Student: Which surface does this binder cover? The target is a core-binding (CB) domain-containing protein from Planococcaceae, and the binder is a 63-residue minibinder.

Target sequence: MALTPEELQILQRIENQLRDMPFYVVEYVRSKKRAGLSADTLLQYLYRYQHFFQWLLREDLAEVSNTASIPYSVLAELKKQDVEHYIEFLREESLTQENNTVKKRGNAVVMLSVNALKSLFNYLTKETENKDGESYFYPKQHWRVRLHVSGLNGTRSGI

Starting binder: SDDENLYYMAMSYAQESALGEESKEFIDFLKSKLGDNYEDFEKEVDEKNLTIAETAELLKKLL

Predicted structure:
Amino acid sequence: MALTPEELQILQRIENQLRDMPFYVVEYVRSKKRAGLSADTLLQYLYRYQHFFQWLLREDLAEVSNTASIPYSVLAELKKQDVEHYIEFLREESLTQENNTVKKRGNAVVMLSVNALKSLFNYLTKETENKDGESYFYPKQHWRVRLHVSGLNGTRSGI
Amino acid sequence: SDDENLYYMAMSYAQESALGEESKEFIDFLKSKLGDNYEDFEKEVDEKNLTIAETAELLKKLL
């Protein structure tokens, strides 16, 4: 099957973006491509991941010098407030226009970043496996034989 | 299943809390799923500033 010039260009841009990505993002892209996610969607998500990873470095949430070196434990250890701060940053960041005006992201663009991050985090939770047979986000020895359902002191089980 | 979506829901909760009234639809969905447990869930996540992974584990126990 022959690819159009446009398709080839998108694929080249994806490869360029992946050079700055951690290995688990490379794995994510390959997995989602195999599952039928369009190249256009993957490229848009990669731009969002680049922005997010740069933000992690800027905020000193990752103790590394470049985005490709960010370990997935950084993502697993993000707190609710960290996510809230990133969303606020997406909404409040000033974007320079060619006519020398400043604007902020519209809600649809913010939601693109939200959806991209949800997709990546879900993948890291459910579809990954390290050398010990554990998902990247649940690397615990006995997670599947947890006996303390009621060990959520002060928390009641729902129906 | 609910297990397949737990991290998606945990991440959504954290993001939608920052989005305010514009994203009320997901919060209403979450309230519907958790029922009487929603206030305890919200309090636990906020007071302890849980990670997204810990929030997913809490959802697993409450759903």

Tutor: It covers a mostly helical face, where the target's hydrophobic Val83, Ile87, Met111, Val114 and Phe121 lie among the charged Lys80, Arg91, Lys118 and Lys126. The binder lays its first helix along this face, while the loop between its third and fourth helices meets the target's backbone around Leu78 and Lys80. Every residue we discuss numbered above 63 is the target's, and the rest are the binder's. All structures and outcomes here are computed, with effects coming from comparisons of predicted interfaces rather than from measurements.

Student: What happens with Glu4→Ala and Ala14→Ile, both in the first helix?

Tutor: The variant is superior by the score and becomes the running best. Glu4 lay against Lys126, whereas Ala4 only grazes Thr125 and Tyr138. Ile14 meets Lys80 and Val83 as alanine did, but its larger hydrophobic side chain may fill the space better. Elsewhere, Asn49 gains a hydrogen bond to the Lys80 backbone and Ile52 reaches Phe121, though Tyr13 leaves Lys80. Neither substitution can take the credit alone.

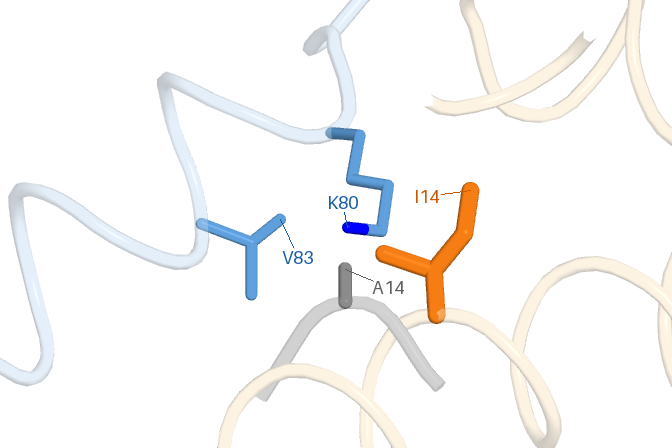
Ala14→Ile beside the target's Lys80 and Val83, with the old side chain in gray, the new one in orange and target residues in blue. Here and below, any dashes link polar atoms that lie close in one sampled model; some don't hold up in repeat predictions, and the text doesn't count them.

Student: How about Asn37→Arg, in the third helix?

Tutor: The predicted effect is neutral, so the running best stays. Neither side chain makes a lasting contact with the target, which probably leaves the added charge with nothing to do.

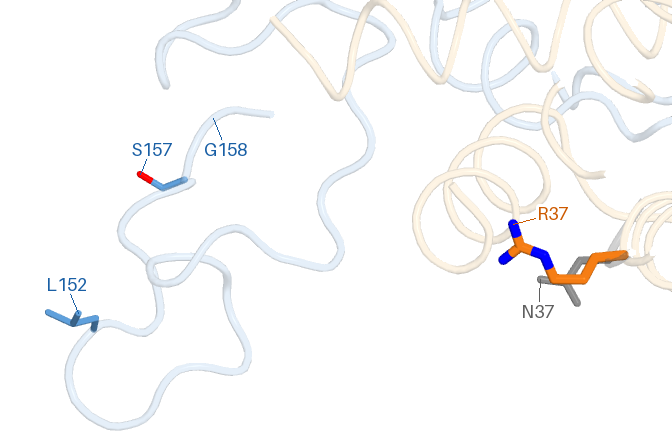
Asn37→Arg, shown with the target's Leu152, Ser157 and Gly158.

Student: And Ile14→Ala with Lys48→Asn, also in the third helix?

Tutor: This variant is expected to be a weaker binder and is set aside. Position 48 has no stable contact either way, and Ala14 still touches Lys80 and Val83. A few contacts appear along the first helix, but the Asn49 bond to Lys80 and the Ile52 contact with Phe121 disappear. Both arrived with Ile14, which suggests that its bulk helps seat the binder, though the second substitution prevents a clean test.

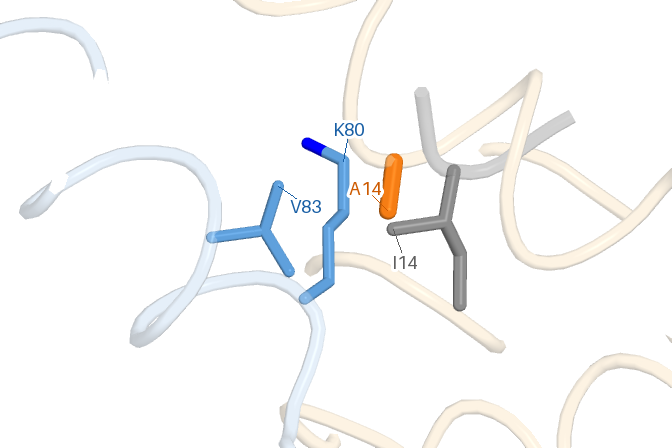
Ile14→Ala next to the target's Lys80 and Val83.

Student: What does Tyr7→Asp do in the first helix?

Tutor: The calculation disfavors it, so Tyr7 stays. Tyrosine hydrogen-bonds to the Ala76 backbone and rests against Thr125 and Phe137, while aspartate keeps only Thr125. New hydrogen bonds form at Asn49 and Ala53, but Asp3 leaves Tyr138 and the Glu22 salt bridge to Arg91 is lost. A short, charged side chain is probably a poor replacement for a ring next to Phe137.

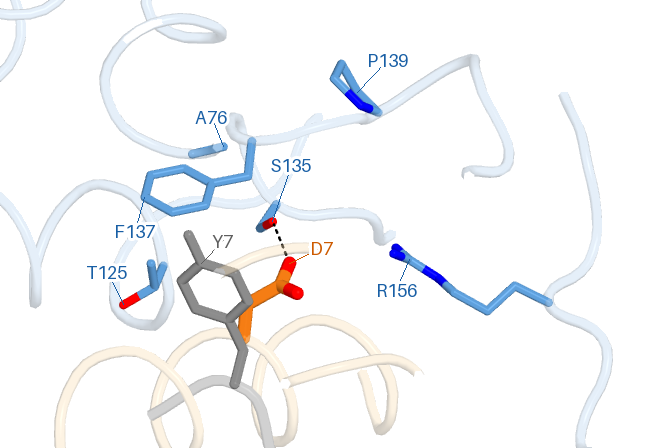
Tyr7→Asp, with the target's Ala76, Thr125 and Phe137 among the residues drawn.

Student: What about Asp3→Glu, near the start of that helix?

Tutor: It is level with the running best by the score and is not kept. Both acids lie against Tyr138, so the extra methylene appears to matter little. Added contacts elsewhere, including Tyr8 with Lys118, bring no net gain.

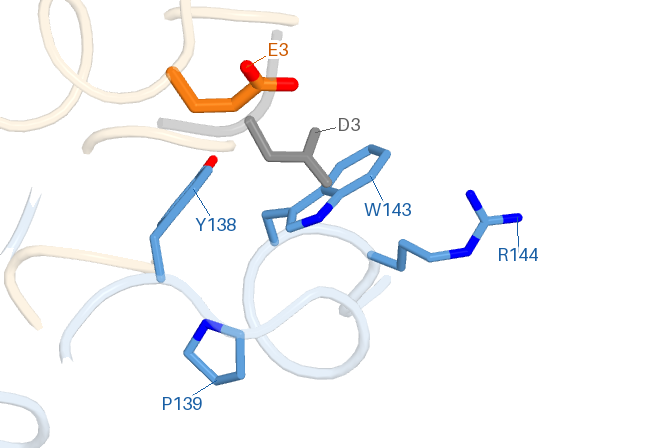
Asp3→Glu with the target's Tyr138, Pro139, Trp143 and Arg144.

Student: Suppose Tyr7→Lys is paired with Leu50→His, in the loop before the fourth helix.

Tutor: The predicted effect is strongly negative, and the pair is dropped. No reliable binding arrangement emerges, so I can't describe new contacts. Lysine removes the ring that met Thr125 and Phe137, and histidine alters a residue whose backbone bonded to that of Lys80. Either could be responsible, although the aspartate result also hints that position 7 is unsuited to a charge.

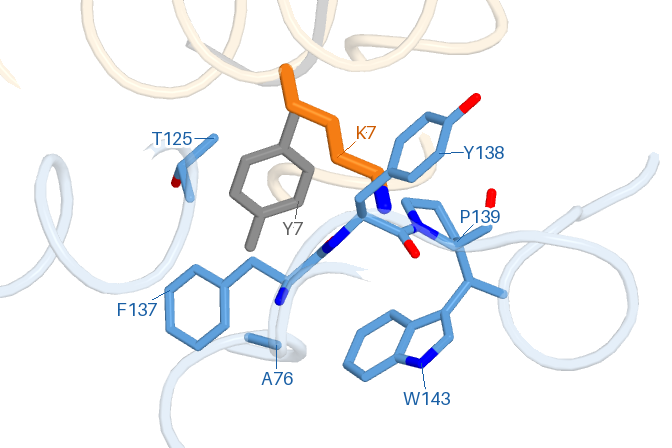
Tyr7→Lys, with the variant laid onto the earlier design's pose near the target's Ala76, Thr125, Phe137 and Tyr138.

Student: How do Gln15→Leu in the first helix and Phe29→Tyr in the second fare?

Tutor: This variant is expected to be a much stronger binder, and it becomes the running best. Gln15 lay against Lys118, whereas Leu15 settles among Val83, Ile87, Val114 and Leu117. The binder repositions, with Ala18 meeting Ile87, Ser23 meeting Met111 and Asn5 hydrogen-bonding to Lys126. Burying leucine in a hydrophobic patch is the likelier explanation, since neither ring at position 29 engages the target, but the two substitutions are not tested separately.

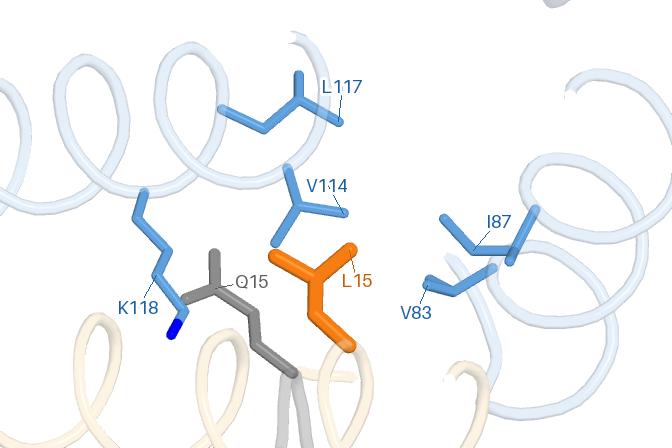
Gln15→Leu among the target's Val83, Ile87, Val114, Leu117 and Lys118.

Student: And Ser12→Val, one turn earlier in the first helix?

Tutor: The calculation favors it, and Val12 joins the running best. Serine only brushed Lys118, while valine sits against it. Lysine has a hydrocarbon stem beneath its charged tip, which plausibly suits a small hydrophobic neighbor. The binder also shifts, bringing Ala4 onto Thr125 and taking Ser23 off Met111.

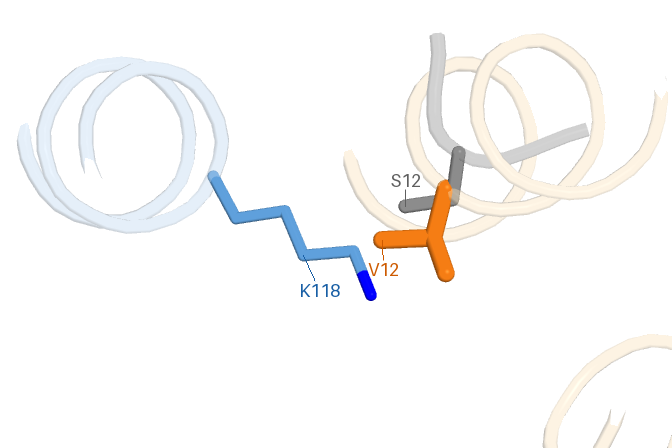
Ser12→Val beside the target's Lys118.

Student: What comes of Asp2→Glu in the first helix, with Thr51→Ser in the loop?

Tutor: No real change in binding is predicted, and neither is carried forward. Asp2 touched Leu147, but Glu2 finds no regular partner. Ser51 keeps threonine's contact with Glu77 and trades Leu78 for Lys79, while Tyr7 leaves Tyr138. These particular contacts seem dispensable.

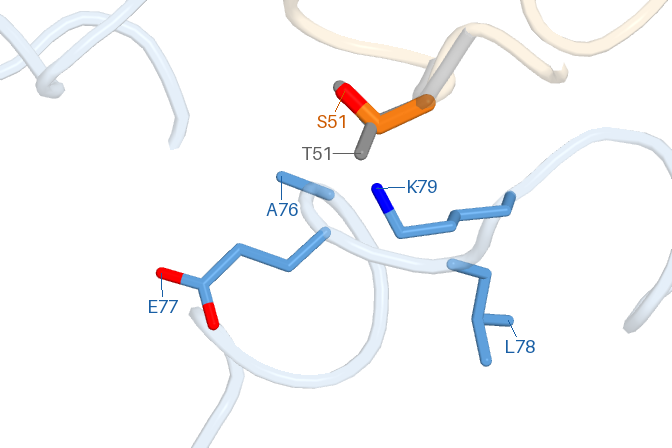
Thr51→Ser near the target's Glu77, Leu78 and Lys79, with the old binder laid onto the new pose.

Student: What if Thr51→Ser comes with Ala56→Met, in the fourth helix?

Tutor: That variant is inferior by the score and is discarded. Ser51 retains only Glu77, and position 56 holds no consistent target contact before or after. The binder moves, with Ala18 reaching Val83 and Asp46 no longer nestling against Lys80. Methionine's bulk might disturb the binder's own packing, but the contacts don't establish a cause.

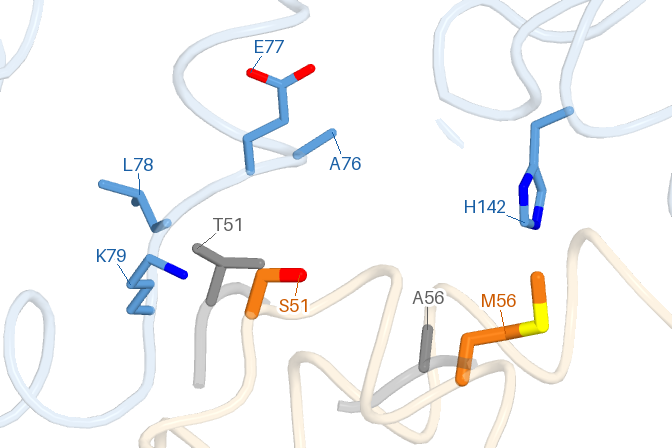
Thr51→Ser and Ala56→Met, with the target's Ala76, Glu77, Leu78, Lys79 and His142.

Student: And Thr51→Ser with Leu34→Ile, in the second helix?

Tutor: The calculation has no preference, so the running best stands. Ser51 again touches Glu77 and Lys79 in place of Glu77 and Leu78. Position 34 exchanges one hydrophobic side chain for a similar one, and neither engages the target.

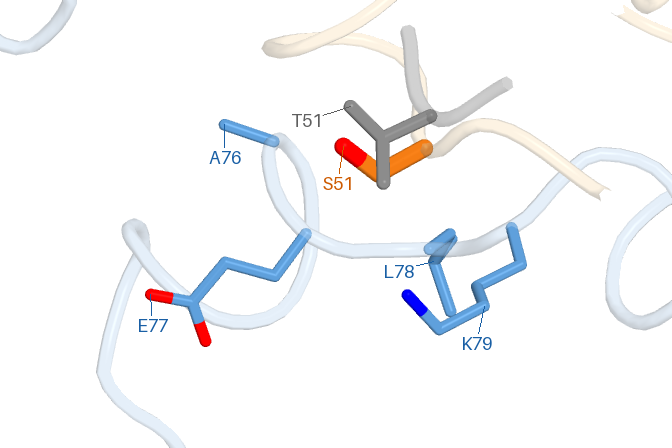
Thr51→Ser alongside the target's Ala76, Glu77, Leu78 and Lys79.

Student: What does Thr51→Ser do by itself?

Tutor: Its predicted effect is negligible, and Thr51 stays. Serine keeps Glu77 and loses Leu78, while Ala18 picks up Val83. Threonine's methyl group thus seems unimportant, which points to Ala56→Met, alone or in combination, as the source of the earlier decline.

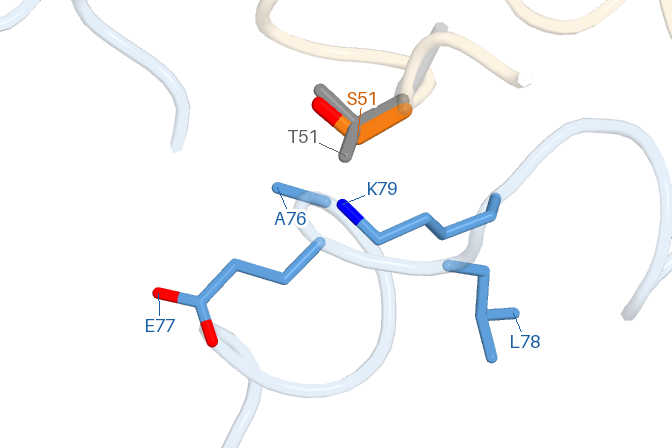
Thr51→Ser on its own, near the target's Glu77, Leu78 and Lys79.

Student: How does Asn5→Ile turn out, back in the first helix?

Tutor: It ties with the running best by the score and is not adopted. Asparagine hydrogen-bonds to Lys126, which isoleucine only skims. The binder shifts and Tyr7 leaves Tyr138. That hydrogen bond may be worth little because water can satisfy both partners as well.

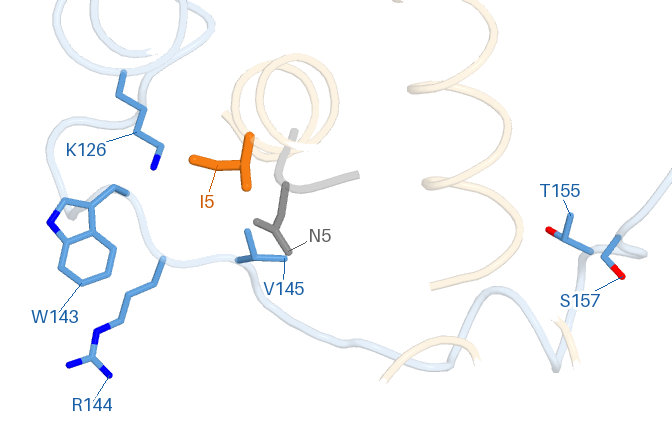
Asn5→Ile, with the target's Lys126, Trp143 and Arg144 among the residues shown.

Student: What about Ser17→Ala in the first helix, together with Thr51→Ser?

Tutor: The variant is strongly disfavored by the calculation and is set aside. Ser17 only grazed Lys80, Ala17 has no lasting contact, and Ser51 keeps just Glu77. Leu19 gains Ile87, but Ala4 loses Thr125, Tyr7 loses Ala76 and Val12 loses Lys118. Since Thr51→Ser is neutral alone, Ser17→Ala is implicated, at least in this pairing. Its faint contact doesn't explain so large an effect.

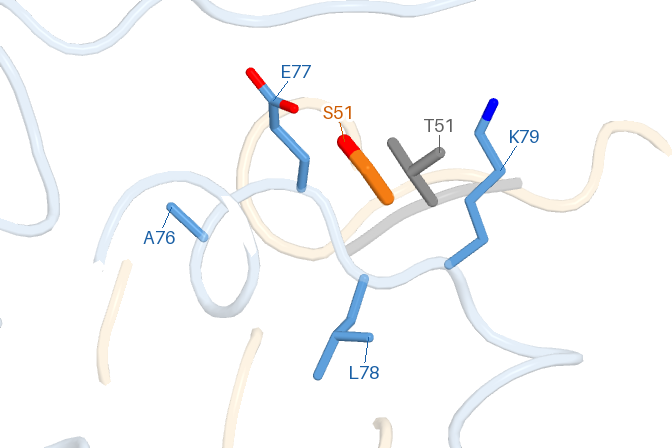
Thr51→Ser in the variant that also carries Ser17→Ala, with the target's Ala76, Glu77, Leu78 and Lys79.

Student: And Tyr8→Val with Glu16→Pro, both in that helix?

Tutor: A much weaker binder is expected, so both are dropped. The prediction yields no trustworthy placement on the target. Tyr8 had spanned Lys118, Phe121, Asn122 and Lys126, a reach valine is unlikely to match. Proline cannot make Glu16's salt bridge to Lys118, and it tends to break helices because it lacks a backbone amide hydrogen. Either change could account for the loss.

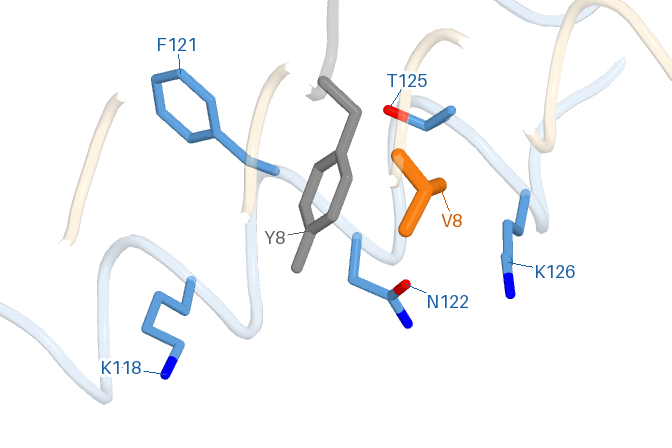
Tyr8→Val with the target's Lys118, Phe121, Asn122, Thr125 and Lys126.

Student: What happens with Ala4→Ser and Leu19→Val, toward opposite ends of the helix?

Tutor: Predicted binding is about the same, and the running best is unchanged. Ser4 stays against Thr125 and adds a hydrogen bond to its backbone. Val19 keeps Met111 and the backbone hydrogen bond to Arg91, while exchanging Val114 for Ile87. The binder shifts, and Glu57 forms a salt bridge with Arg144. Position 4 remains small and position 19 hydrophobic, which may be all they need.

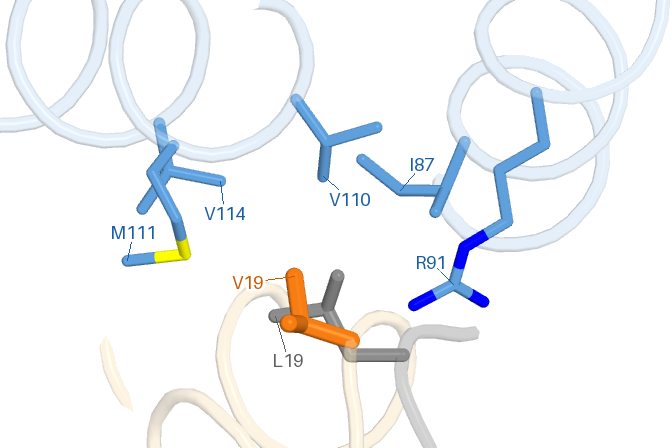
Leu19→Val among the target's Ile87, Arg91, Val110, Met111 and Val114.

Student: How about Tyr7→Phe?

Tutor: It is neither favored nor disfavored, so tyrosine is retained. Phenylalanine keeps Ala76 and Phe137, and touches Thr125 and His142 instead of Tyr138. Taken with the aspartate and lysine variants, this suggests that the ring matters more than its hydroxyl.

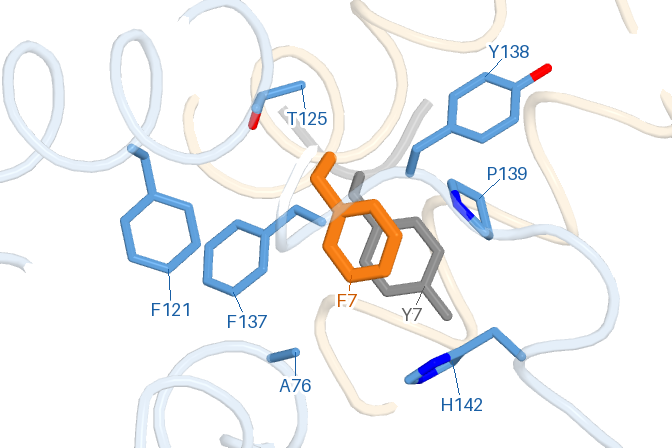
Tyr7→Phe near the target's Ala76, Thr125, Phe137, Tyr138 and His142.

Student: What of Ser1→Ala at the N-terminus, with Thr51→Trp in the loop?

Tutor: This variant is far inferior by the score and is not kept. Ala1 loses serine's hydrogen bond to the Gly154 backbone. Trp51 touches much more than threonine did, adding Ala76, Lys79 and Val83, with hydrogen bonds to the Leu75 and Ala76 backbones. Yet the binder moves, losing the packing of Ala4 with Thr125, Asp46 with Lys80 and Ile52 with Ala76. The large ring may wedge the loop out of place, though it isn't tested alone.

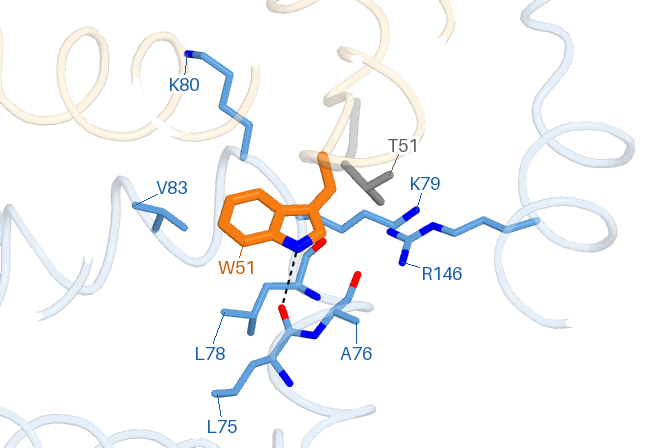
Thr51→Trp with the target's Leu75, Ala76, Leu78, Lys79 and Val83, the old binder laid onto the new pose.

Student: And Ser1→Val with Asp2→Ala?

Tutor: The predicted effect is neutral, and neither is adopted. The bond to Gly154 and the contact with Leu147 both vanish, and Tyr7 leaves Tyr138 as the binder shifts. The N-terminal tip therefore seems to contribute little, making tryptophan the likelier cause of the previous decline.

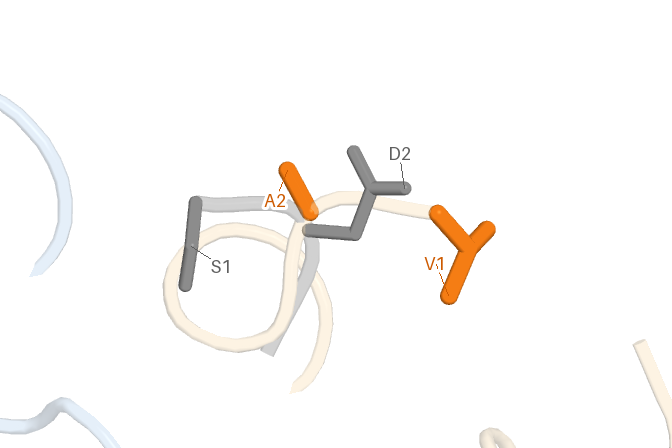
Ser1→Val and Asp2→Ala, with the old binder laid onto the new pose and no target residue close enough to be drawn.

Student: Which design is best overall?

Tutor: It is the one carrying Glu4→Ala, Ser12→Val, Ala14→Ile, Gln15→Leu and Phe29→Tyr. It is expected to be a much stronger binder than the start, and its interface is predicted with confidence.

Final binder: SDDANLYYMAMVYILESALGEESKEFIDYLKSKLGDNYEDFEKEVDEKNLTIAETAELLKKLL

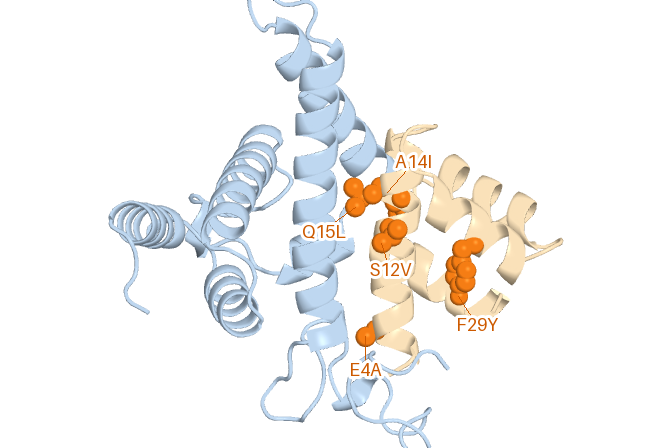
The whole final complex, with the target in pale blue, the binder in pale orange and the side chains that differ from the start as orange spheres.

Student: So what does this target want from a binder?

Tutor: The predictions favor a helix with a hydrophobic face. Ile14, Leu15 and Leu19 cover the patch around Val83, Met111 and Val114, and Met11 meets Phe121. Val12 against Lys118 is the one gain traced to a single substitution. An aromatic ring suits position 7, beside Phe137, and Tyr8 spans the surface from Lys118 to Lys126. Around these, Glu16, Glu22 and Asp46 pair with Lys118, Arg91 and Lys80, although their separate worth is untested. The stretch from Asn49 to Ala53 hydrogen-bonds to the target's backbone, and the small threonine and serine serve equally well at position 51.

The predictions argue against a charge at position 7. From paired substitutions, they also caution against shrinking Tyr8 or Ile14, putting proline in the first helix, replacing Ser17 with alanine or Leu50 with histidine, and adding bulk at positions 51 or 56. The substitutions tried at positions 2, 3 and 5 make little difference, and extra contacts offer no assured gain when they come at the cost of the binder's fit elsewhere.